Engineer: The binder covers a surface of Flavobacterium DNA topoisomerase IV subunit A built mostly from strands, with aromatic, aliphatic and methionine side chains alongside charged ones.

The target sequence is: MLKYLVTFFLIASSIAFSQDLDCTDFRTGEFRYTDPNLSGIIVIRTEKLQIERYEETGEEVHLYIDWISECEYTLTYKKIINPSTKRLKKNMTGKEMPVKILKIEGNVMTYFTKFEGMELTGDLQKILDN

The starting minibinder, 94 residues long, is: NPKEKLKEILKNKEELLKILQKLAKAFFSYIYLAAISALMKIIRNPDSSIELSEDEKEDIRDFLEDVKSGKFAKFFSKEEKELLIKFIEIVIEL

In silico complex, binder last:
């Protein structure tokens, strides 16, 4: 009796741990960073672009998004709209930033990226219609 | 003398890393990633012979201008902003 209950719980636990990560609903849409210090940024993701608008100034960074797999993509600089006083340097063109979605909890994706030895994680919350 | 100032400001190393990492997490900050990366390299290797290229220094100066102008006012506390500015000004003099 007890032996079968333990076996059943172990099997159920394994099923829960082996859930596939489904990133389909996060490939497009509108998002915000969950960090309160970043709350002024709206992230707009289309099939080919990720647009990040700083709402206070109207400045936008446009990035090409290229999906490598279900849950992995690269971001590459495209252009700035309505730049502030800073001039853009040409050598930013063509640099790729790889991003991996590590986890999805409801409408929040946790991402991982690595740049110049920095390992960075963050959370983007998808803004749901209705 | 800039290296002595660097040693002193880097008593706040962990706070400086947190400030820079916060910006780097927002892909809006993509245009500053070269400057942020260069600054982080200095924080991690303060005693090394690593010298910034003129392009890196210019990227850092552009970043400093935007920090001073208040562009990132919601990203940083007043204290974080002041610490970051002091750090960058020292780095430019290296």
């Amino acid at each position: 009796m007890l032996k079968y209950l333990v076996t059943f719980f172990l099997i159920a636990s394994s099923i829960a741990f082996s859930q596939d990560l489904d990133c389909t609903d996060f490939r497009t849409g509108e998002f915000r960073y969950t960090d309160p210090n970043l709350s002024g940024i709206i992230v707009i993701r289309t099939e080919k672009l990720q647009i990040e608008r700083y709402e206070e100034t109207g400045e936008e960074v446009h990035l090409y998004i290229d999906w490598i797999s279900e849950c992995e993509y690269t971001l590459t600089y495209k252009k700035i709209i309505n730049p502030s006083t800073k001039r853009l340097k040409k050598n930013m063109t063509g640099k790729e930033m790889p991003v991996k979605i590590l986890k999805i909890e409801g409408n929040v994706m946790t991402y991982f990226t690595k740049f110049e030895g920095m390992e960075l994680t963050g959370d983007l919350q998808k803004i749901l219609d209705n | 003398n800039p290296k002595e100032k660097l040693k002193e400001i880097l008593k706040n190393k962990e706070e400086l890393l947190k400030i820079l990492q916060k910006l780097a997490k927002a892909f809006f900050s993509y245009i500053y990633l070269a400057a942020i990366s260069a600054l982080m390299k200095i924080i991690r290797n303060p005693d090394s012979s690593i010298e910034l290229s003129e392009d890196e220094k210019e990227d850092i100066r552009d970043f400093l201008e935007d920090v001073k102008s208040g562009k990132f006012a919601k990203f940083f506390s007043k204290e974080e902003k002041e610490l970051l500015i002091k750090f960058i000004e020292i780095v430019i003099e290296l």

How do they meet?

Analyst: The structures and binding outcomes here all come from computed models of the complex, with nothing measured. A binder loop sets Phe27 and Phe28 against the target's strands, and Tyr30 joins them from helix 2. Helices 1 and 4 supply further contacts.

Engineer: In helix 2, Ser37 rests against target Glu116, while Lys41 has no stable contact. What does p.Ser37Asn/p.Lys41Arg do?

Analyst: Computed binding goes down, so the starting design remains the running best. Asn37 hydrogen-bonds to the backbone of target Glu116, and Arg41 finds no partner. These local contacts don't explain the decline.

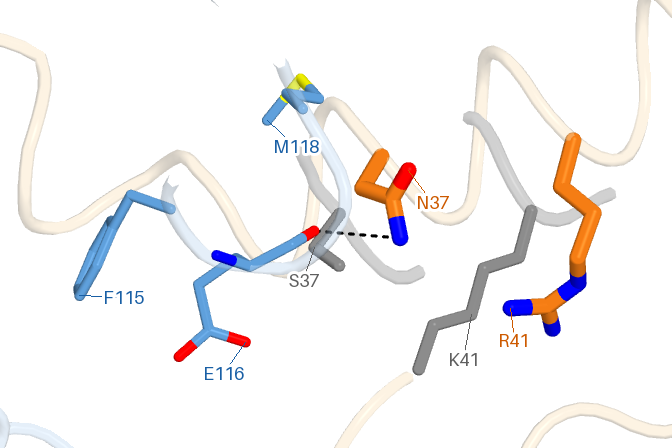
The p.Ser37Asn/p.Lys41Arg sites, with old side chains gray, new ones orange, and target Phe115, Glu116 and Met118 blue. The close-ups each come from a single predicted structure, whose polar contacts are dashed; a bond that most other predictions lack is treated as absent in the text.

Engineer: What about p.Phe27Trp/p.Lys71Arg? Binder Phe27 sits among target Leu75, Met97, Val99, Tyr111 and Thr113, and Lys71 in helix 4 bonds with target Glu59 and Ser84.

Analyst: That candidate ranks worse. Both new residues keep those partners, and Trp27 also presses against target Tyr33 and Glu52, but binder Lys22 and Phe75 lose contacts. The larger ring may disturb the surrounding fit.

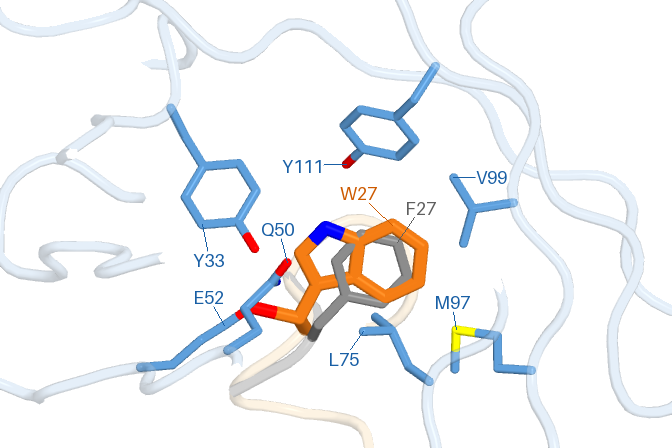
Substitution p.Phe27Trp among target Tyr33, Glu52, Leu75, Met97, Val99 and Tyr111.

Engineer: Lys22 in helix 1 hydrogen-bonds to target Asn37, and Asp66 in helix 3 grazes target Ser84 and Thr85. How does p.Lys22Asn/p.Asp66Leu fare?

Analyst: Predicted affinity decreases sharply. Asn22 has no lasting contact, and Leu66 lies against target Ser84, which loses its hydrogen bond to binder Lys71. Shorter reach at 22 or a nonpolar group beside a polar loop could be responsible.

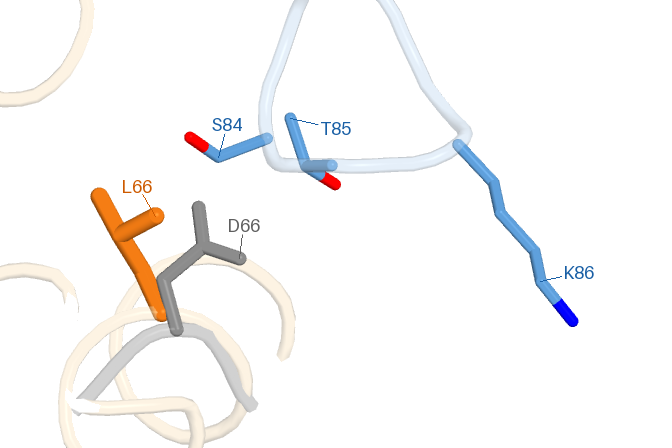
Substitution p.Asp66Leu beside target Ser84, Thr85 and Lys86.

Engineer: Binder Tyr30 contacts target Leu63, Tyr77, Met92, Lys95 and Met97, and hydrogen-bonds to the Lys95 backbone. Ile36 in helix 2 has no regular partner. And p.Tyr30Phe/p.Ile36Trp?

Analyst: It scores far below the running best, with no reliable placement of the binder. Phenylalanine lacks the hydroxyl that probably makes that backbone bond, though the bulky tryptophan could also contribute.

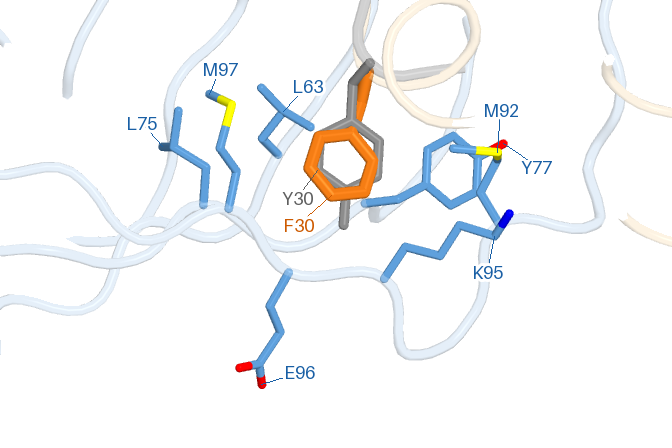
Substitution p.Tyr30Phe with target Leu63, Tyr77, Met92, Lys95 and Met97.

Engineer: Take p.Arg44Glu/p.Asp66Glu. Arg44 in helix 2 brushes target Glu116, Gly117 and Met118, and binder Asp66 skims target Ser84 and Thr85.

Analyst: The pair is computed to be unfavorable. Glu44 loses touch with the target. Glu66 hydrogen-bonds to target Ser84 and Thr85 but approaches target Glu59, so repulsion between like charges may outweigh the new bonds.

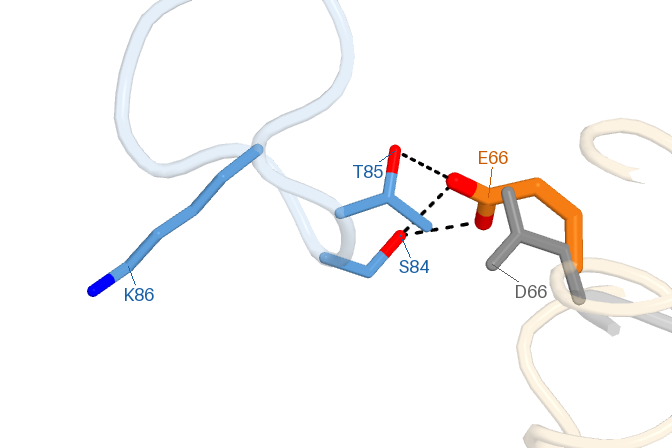
Substitution p.Asp66Glu near target Ser84, Thr85 and Lys86.

Engineer: Asp62 in helix 3 just reaches target Lys86 and Arg87, while binder Lys71 forms a salt bridge with target Glu59. What follows from p.Asp62Pro/p.Lys71Ile?

Analyst: Computed binding goes down steeply. Pro62 meets target Arg87 and Ile71 meets target Thr57, but the salt bridge and the bond to target Ser84 disappear. Proline, lacking a backbone hydrogen-bond donor, may also disrupt the helix.

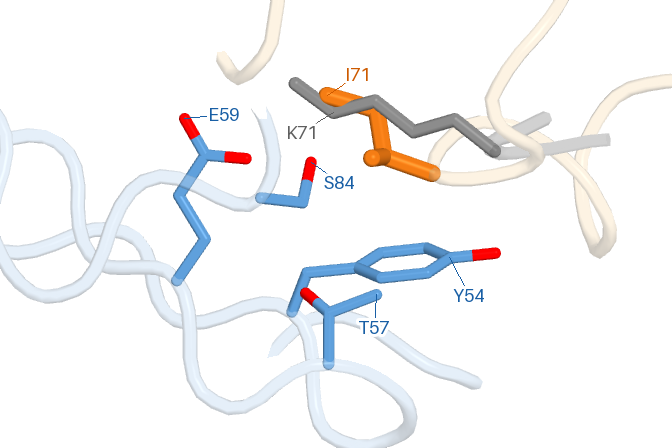
Substitution p.Lys71Ile with target Tyr54, Thr57, Glu59 and Ser84.

Engineer: How about p.Phe27Trp/p.Ser37Leu? Binder Phe27 occupies the hydrophobic patch around target Val99, and binder Ser37 touches target Glu116.

Analyst: This ranks worse. Trp27 keeps the patch and adds packing against target Glu52, while Leu37 reaches target Glu116 and Met118. Both tryptophan candidates lose ground, suggesting that phenylalanine is the better size, although neither isolates that substitution.

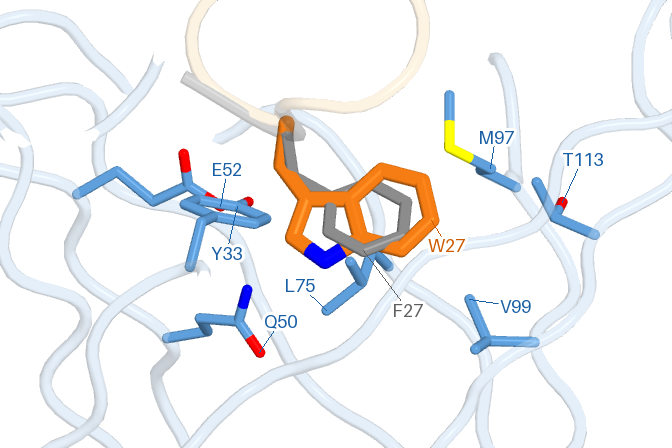
Substitution p.Phe27Trp against target Glu52, Leu75, Met97, Val99 and Thr113.

Engineer: Gln21 in helix 1 leans on target Leu120, and binder Phe28 lies against target Ile41, Glu52, Tyr54, Glu59 and Val61. What happens with p.Gln21Asn/p.Phe28Lys?

Analyst: Predicted affinity decreases greatly, and the binder's position becomes too uncertain to assign contacts. Despite the nearby glutamates, lysine probably cannot replace the packing of a flat ring. The shorter residue at 21 may share the blame.

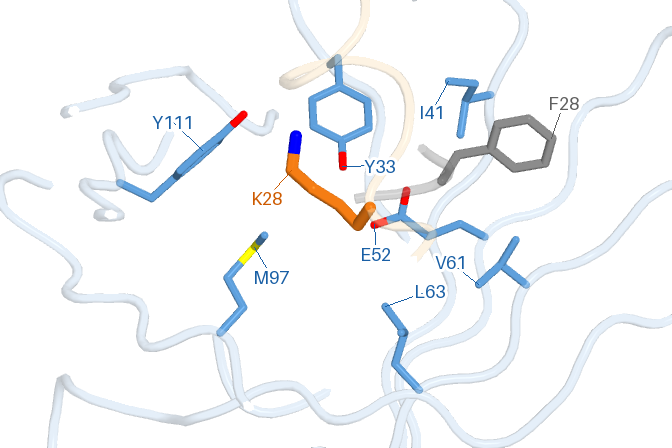
Substitution p.Phe28Lys, overlaid on the earlier design's pose, with target Ile41, Glu52 and Val61.

Engineer: And p.Ile36Arg/p.Asp55Asn? Binder Ile36 makes no consistent contact, and Asp55 in helix 3 only skims target Asn91.

Analyst: That is computed to be strongly unfavorable, and no trustworthy bound arrangement emerges. The old interface contacts offer no explanation. Ile36 might help support the binder's own fold.

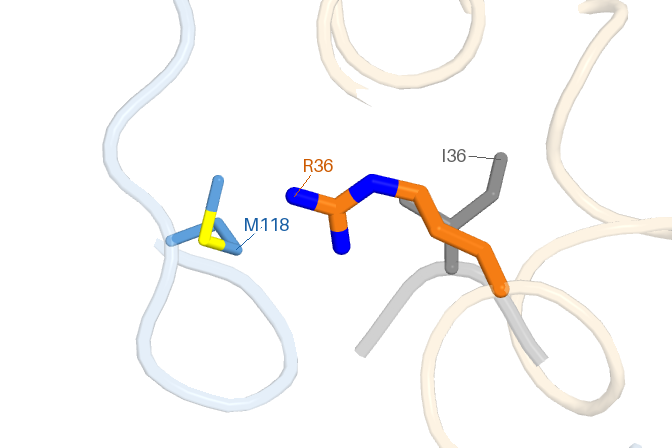
Substitution p.Ile36Arg shown with target Met118.

Engineer: Ala26 in the binder loop touches target Tyr33 and Leu38, and binder Arg44 lightly meets target Glu116 through Met118. Where does p.Ala26Thr/p.Arg44Gln land?

Analyst: It scores below the running best. Thr26 adds target Ile41, Gln44 holds no contact, and binder Lys22 leaves target Asn37. A branched side chain may crowd the loop, or removing positive charge near target Glu116 may matter.

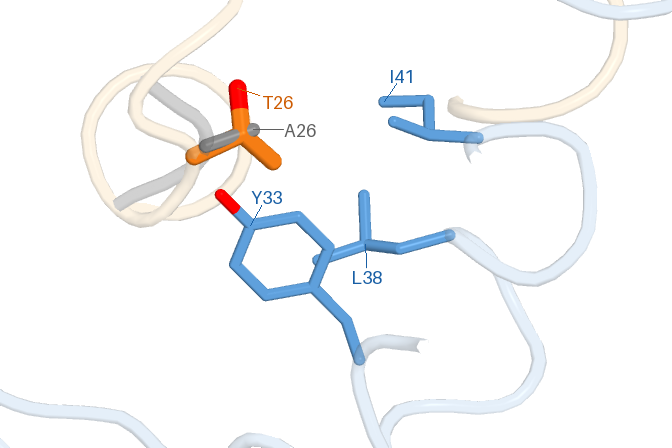
Substitution p.Ala26Thr beside target Tyr33, Leu38 and Ile41.

Engineer: Consider p.Tyr30Trp/p.Lys71Ser, where binder Tyr30 bonds to the target's Lys95 backbone and binder Lys71 pairs with target Glu59.

Analyst: The candidate ranks much worse. Trp30 retains the packing and adds target Leu75, but lacks the hydrogen bond, and Ser71 has no dependable partner. Extra hydrophobic surface apparently cannot make up for the missing polar interactions.

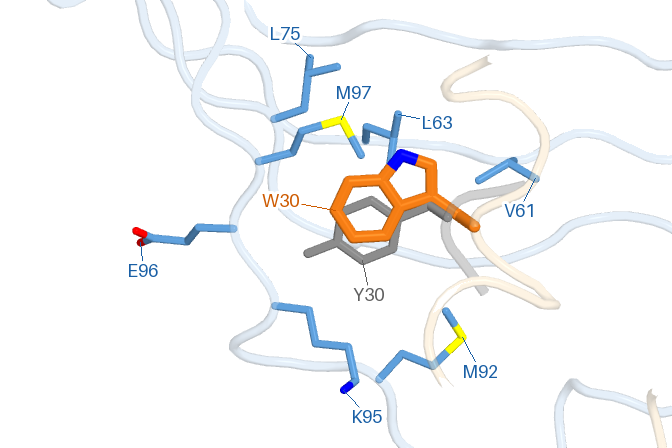
Substitution p.Tyr30Trp among target Leu63, Leu75, Met92, Lys95 and Met97.

Engineer: The binder's Phe28 ring lies by target Tyr54 and Val61, and its Tyr30 ring by target Tyr77 and Met97. What does p.Phe28Met/p.Tyr30Ser give?

Analyst: Computed binding goes down, and the binder shifts position. Met28 touches only target Leu38, while Ser30 contacts target Val61 and hydrogen-bonds to target Tyr77. The two rings likely help set the binder's orientation.

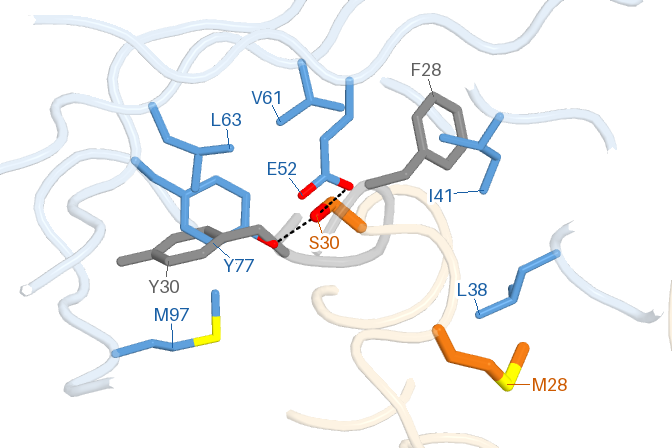
Substitutions p.Phe28Met/p.Tyr30Ser with target Leu38, Val61, Tyr77 and Met97.

Engineer: With binder Phe28 against target Glu52, Tyr54 and their neighbors, and Leu33 of helix 2 on target Phe115, how does p.Phe28His/p.Leu33Arg compare?

Analyst: Predicted affinity is essentially unchanged, and the pair is not carried forward. His28 keeps most of the packing and hydrogen-bonds to target Glu59 and the Glu52 backbone. Arg33 still rests on target Phe115. A polar ring seems acceptable at this partly acidic site.

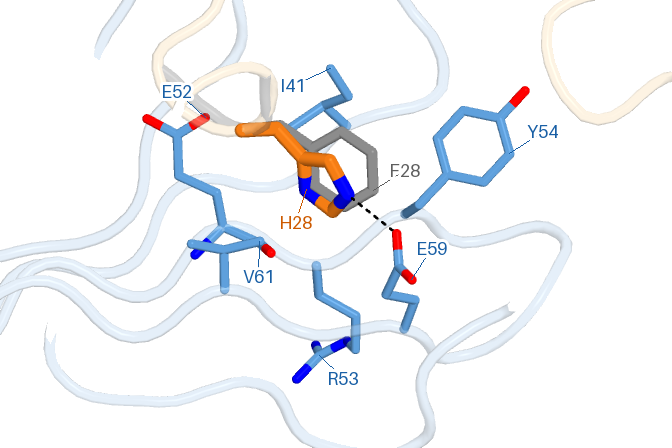
Substitution p.Phe28His among target Glu52, Tyr54, Glu59 and Val61.

Engineer: Ala34 in helix 2 hardly reaches target Met92, and Glu56 in helix 3 has no settled contact. What about p.Ala34Tyr/p.Glu56Gln?

Analyst: Computed binding goes up, making this the running best. Tyr34 spans target Met92, Lys95, Phe115 and Glu116, while Gln56 remains without a partner. Binder Ala24 and Leu33 also pick up target Leu120 and Met118, respectively. Tyrosine plausibly fills space that alanine leaves empty, though its effect isn't separated from that of Gln56.

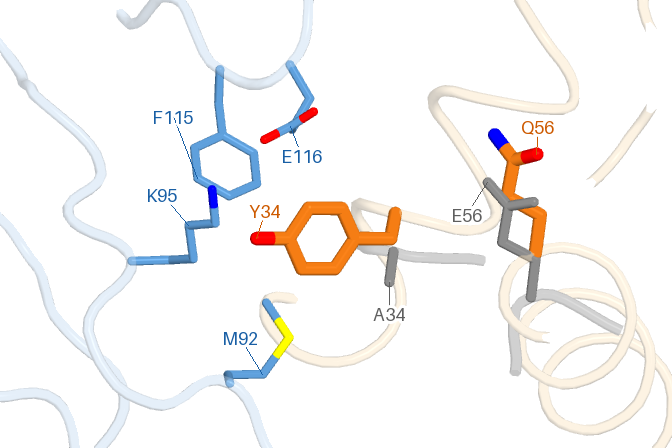
Substitutions p.Ala34Tyr/p.Glu56Gln with target Met92, Lys95, Phe115 and Glu116.

Engineer: On that design, Ala24 in helix 1 touches target Leu120, and binder Tyr30 still bonds to target Lys95. How does p.Ala24Gly/p.Tyr30Ser do?

Analyst: It scores well below the new running best, without a credible docking arrangement. Serine gives up the ring's packing and reach, and flexible glycine may loosen the helix. Either could undermine the interface.

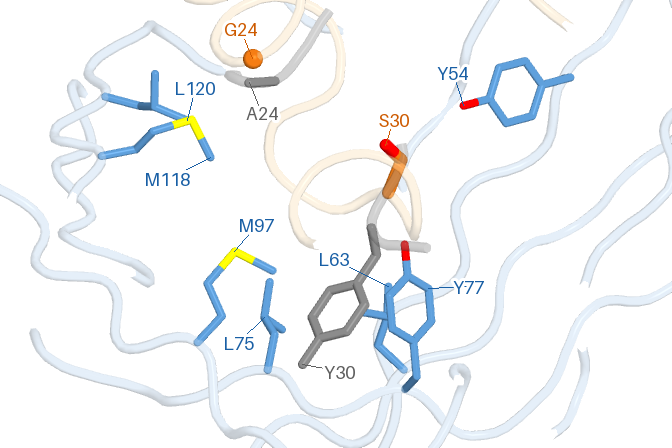
Substitutions p.Ala24Gly/p.Tyr30Ser with target Leu63, Tyr77, Met97, Met118 and Leu120.

Engineer: And p.Tyr30Leu/p.Lys71Asn? Binder Tyr30 nestles among target Leu63, Tyr77, Met92 and Met97, and binder Lys71 bridges to target Glu59.

Analyst: There is a large decrease in predicted affinity. Leu30 retains only target Met97. Asn71 hydrogen-bonds to target Tyr54, Glu59 and Ser84, but these bonds seem insufficient to offset losing the tyrosine and the charge pair.

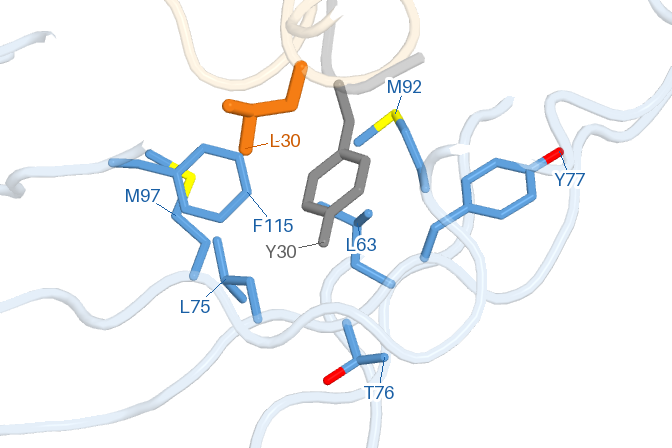
Substitution p.Tyr30Leu among target Leu63, Tyr77, Met92 and Met97.

Engineer: Binder Lys22 bonds to target Asn37. Binder Ser37 now bonds to the target's Glu116 backbone and touches its Met118. What comes of p.Lys22Arg/p.Ser37Ala?

Analyst: The pair is computed to be favorable and joins the running best. Arg22 lies along target Asn37 and Leu38, Ala37 keeps target Met118, and binder Ala24 gains it too. Both hydrogen bonds vanish, so broader packing or alanine's preference for helices may account for the gain.

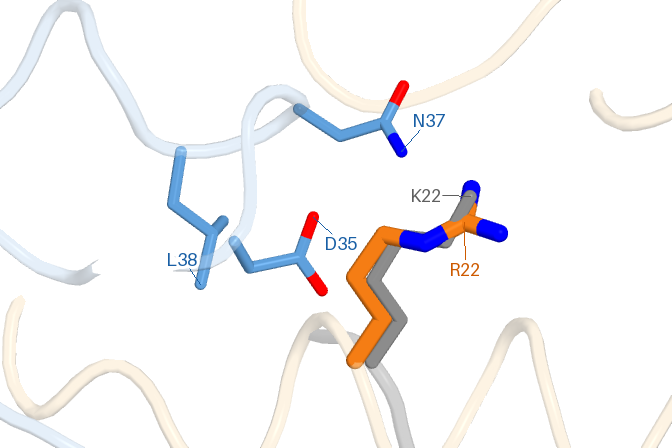
Substitution p.Lys22Arg beside target Asp35, Asn37 and Leu38.

Engineer: Binder Phe28 still sits by target Tyr54 and Val61, and Ile31 in helix 2 contacts target Tyr77 and Ile80. How does p.Phe28Met/p.Ile31Pro fare?

Analyst: It ranks far worse and is dropped. Met28 preserves the old partners and adds target Arg53, while Pro31 exchanges target Tyr77 for Val61. Helix 1 loses contacts as well. Proline may distort the backbone near binder Tyr30, and flexible methionine may brace the loop less well than a ring.

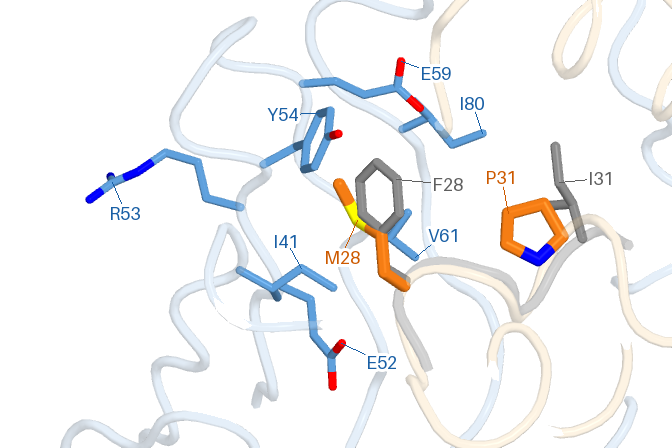
Substitutions p.Phe28Met/p.Ile31Pro with target Glu52, Arg53, Tyr54, Val61 and Ile80.

Engineer: Which design ranks best overall?

Analyst: The one carrying p.Lys22Arg/p.Ala34Tyr/p.Ser37Ala/p.Glu56Gln. It scores far above the start, and its interface is predicted with confidence.

Its sequence is: NPKEKLKEILKNKEELLKILQRLAKAFFSYIYLYAIAALMKIIRNPDSSIELSEDQKEDIRDFLEDVKSGKFAKFFSKEEKELLIKFIEIVIEL

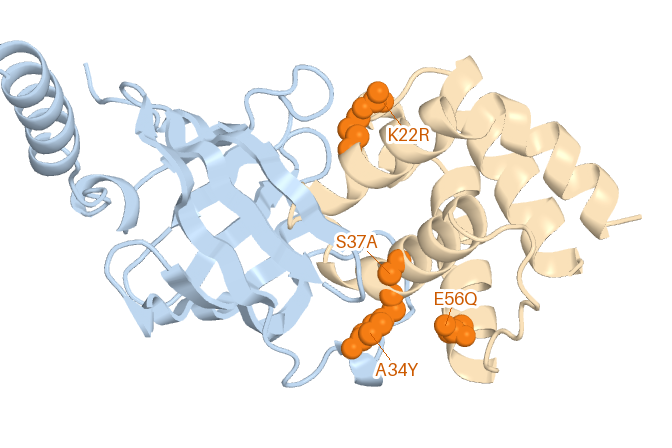
The whole final complex, with the target pale blue, the binder pale orange, and side chains that differ from the start as orange spheres.

Engineer: So what does this target want from a binder?

Analyst: The predictions favor an aromatic core, although paired substitutions leave each individual preference an inference. Binder position 27 suits phenylalanine, against target Leu75, Met97, Val99 and Tyr111. Position 28 suits a flat ring, with histidine apparently tolerated. Position 30 suits tyrosine, combining packing with hydrogen bonds to the target backbone, and another tyrosine at 34 extends coverage across target Met92 and Phe115.

Around that core, the models favor arginine at 22 and nonpolar residues at 24, 33, 37 and 40 against target Met118. They also show complementary charges: binder Lys25 and Lys71 meet target Asp35 and Glu59, while binder Asp59, Asp62, Glu65 and Asp66 face target Arg87 and Lys89.

They disfavor candidates that enlarge binder Phe27, remove the ring at 28, replace Tyr30 or Ile36, take the positive charge from 44 or 71, or put proline at 31 or 62. Added bulk looks most useful where a small residue leaves target surface uncovered and the existing rings can stay in place.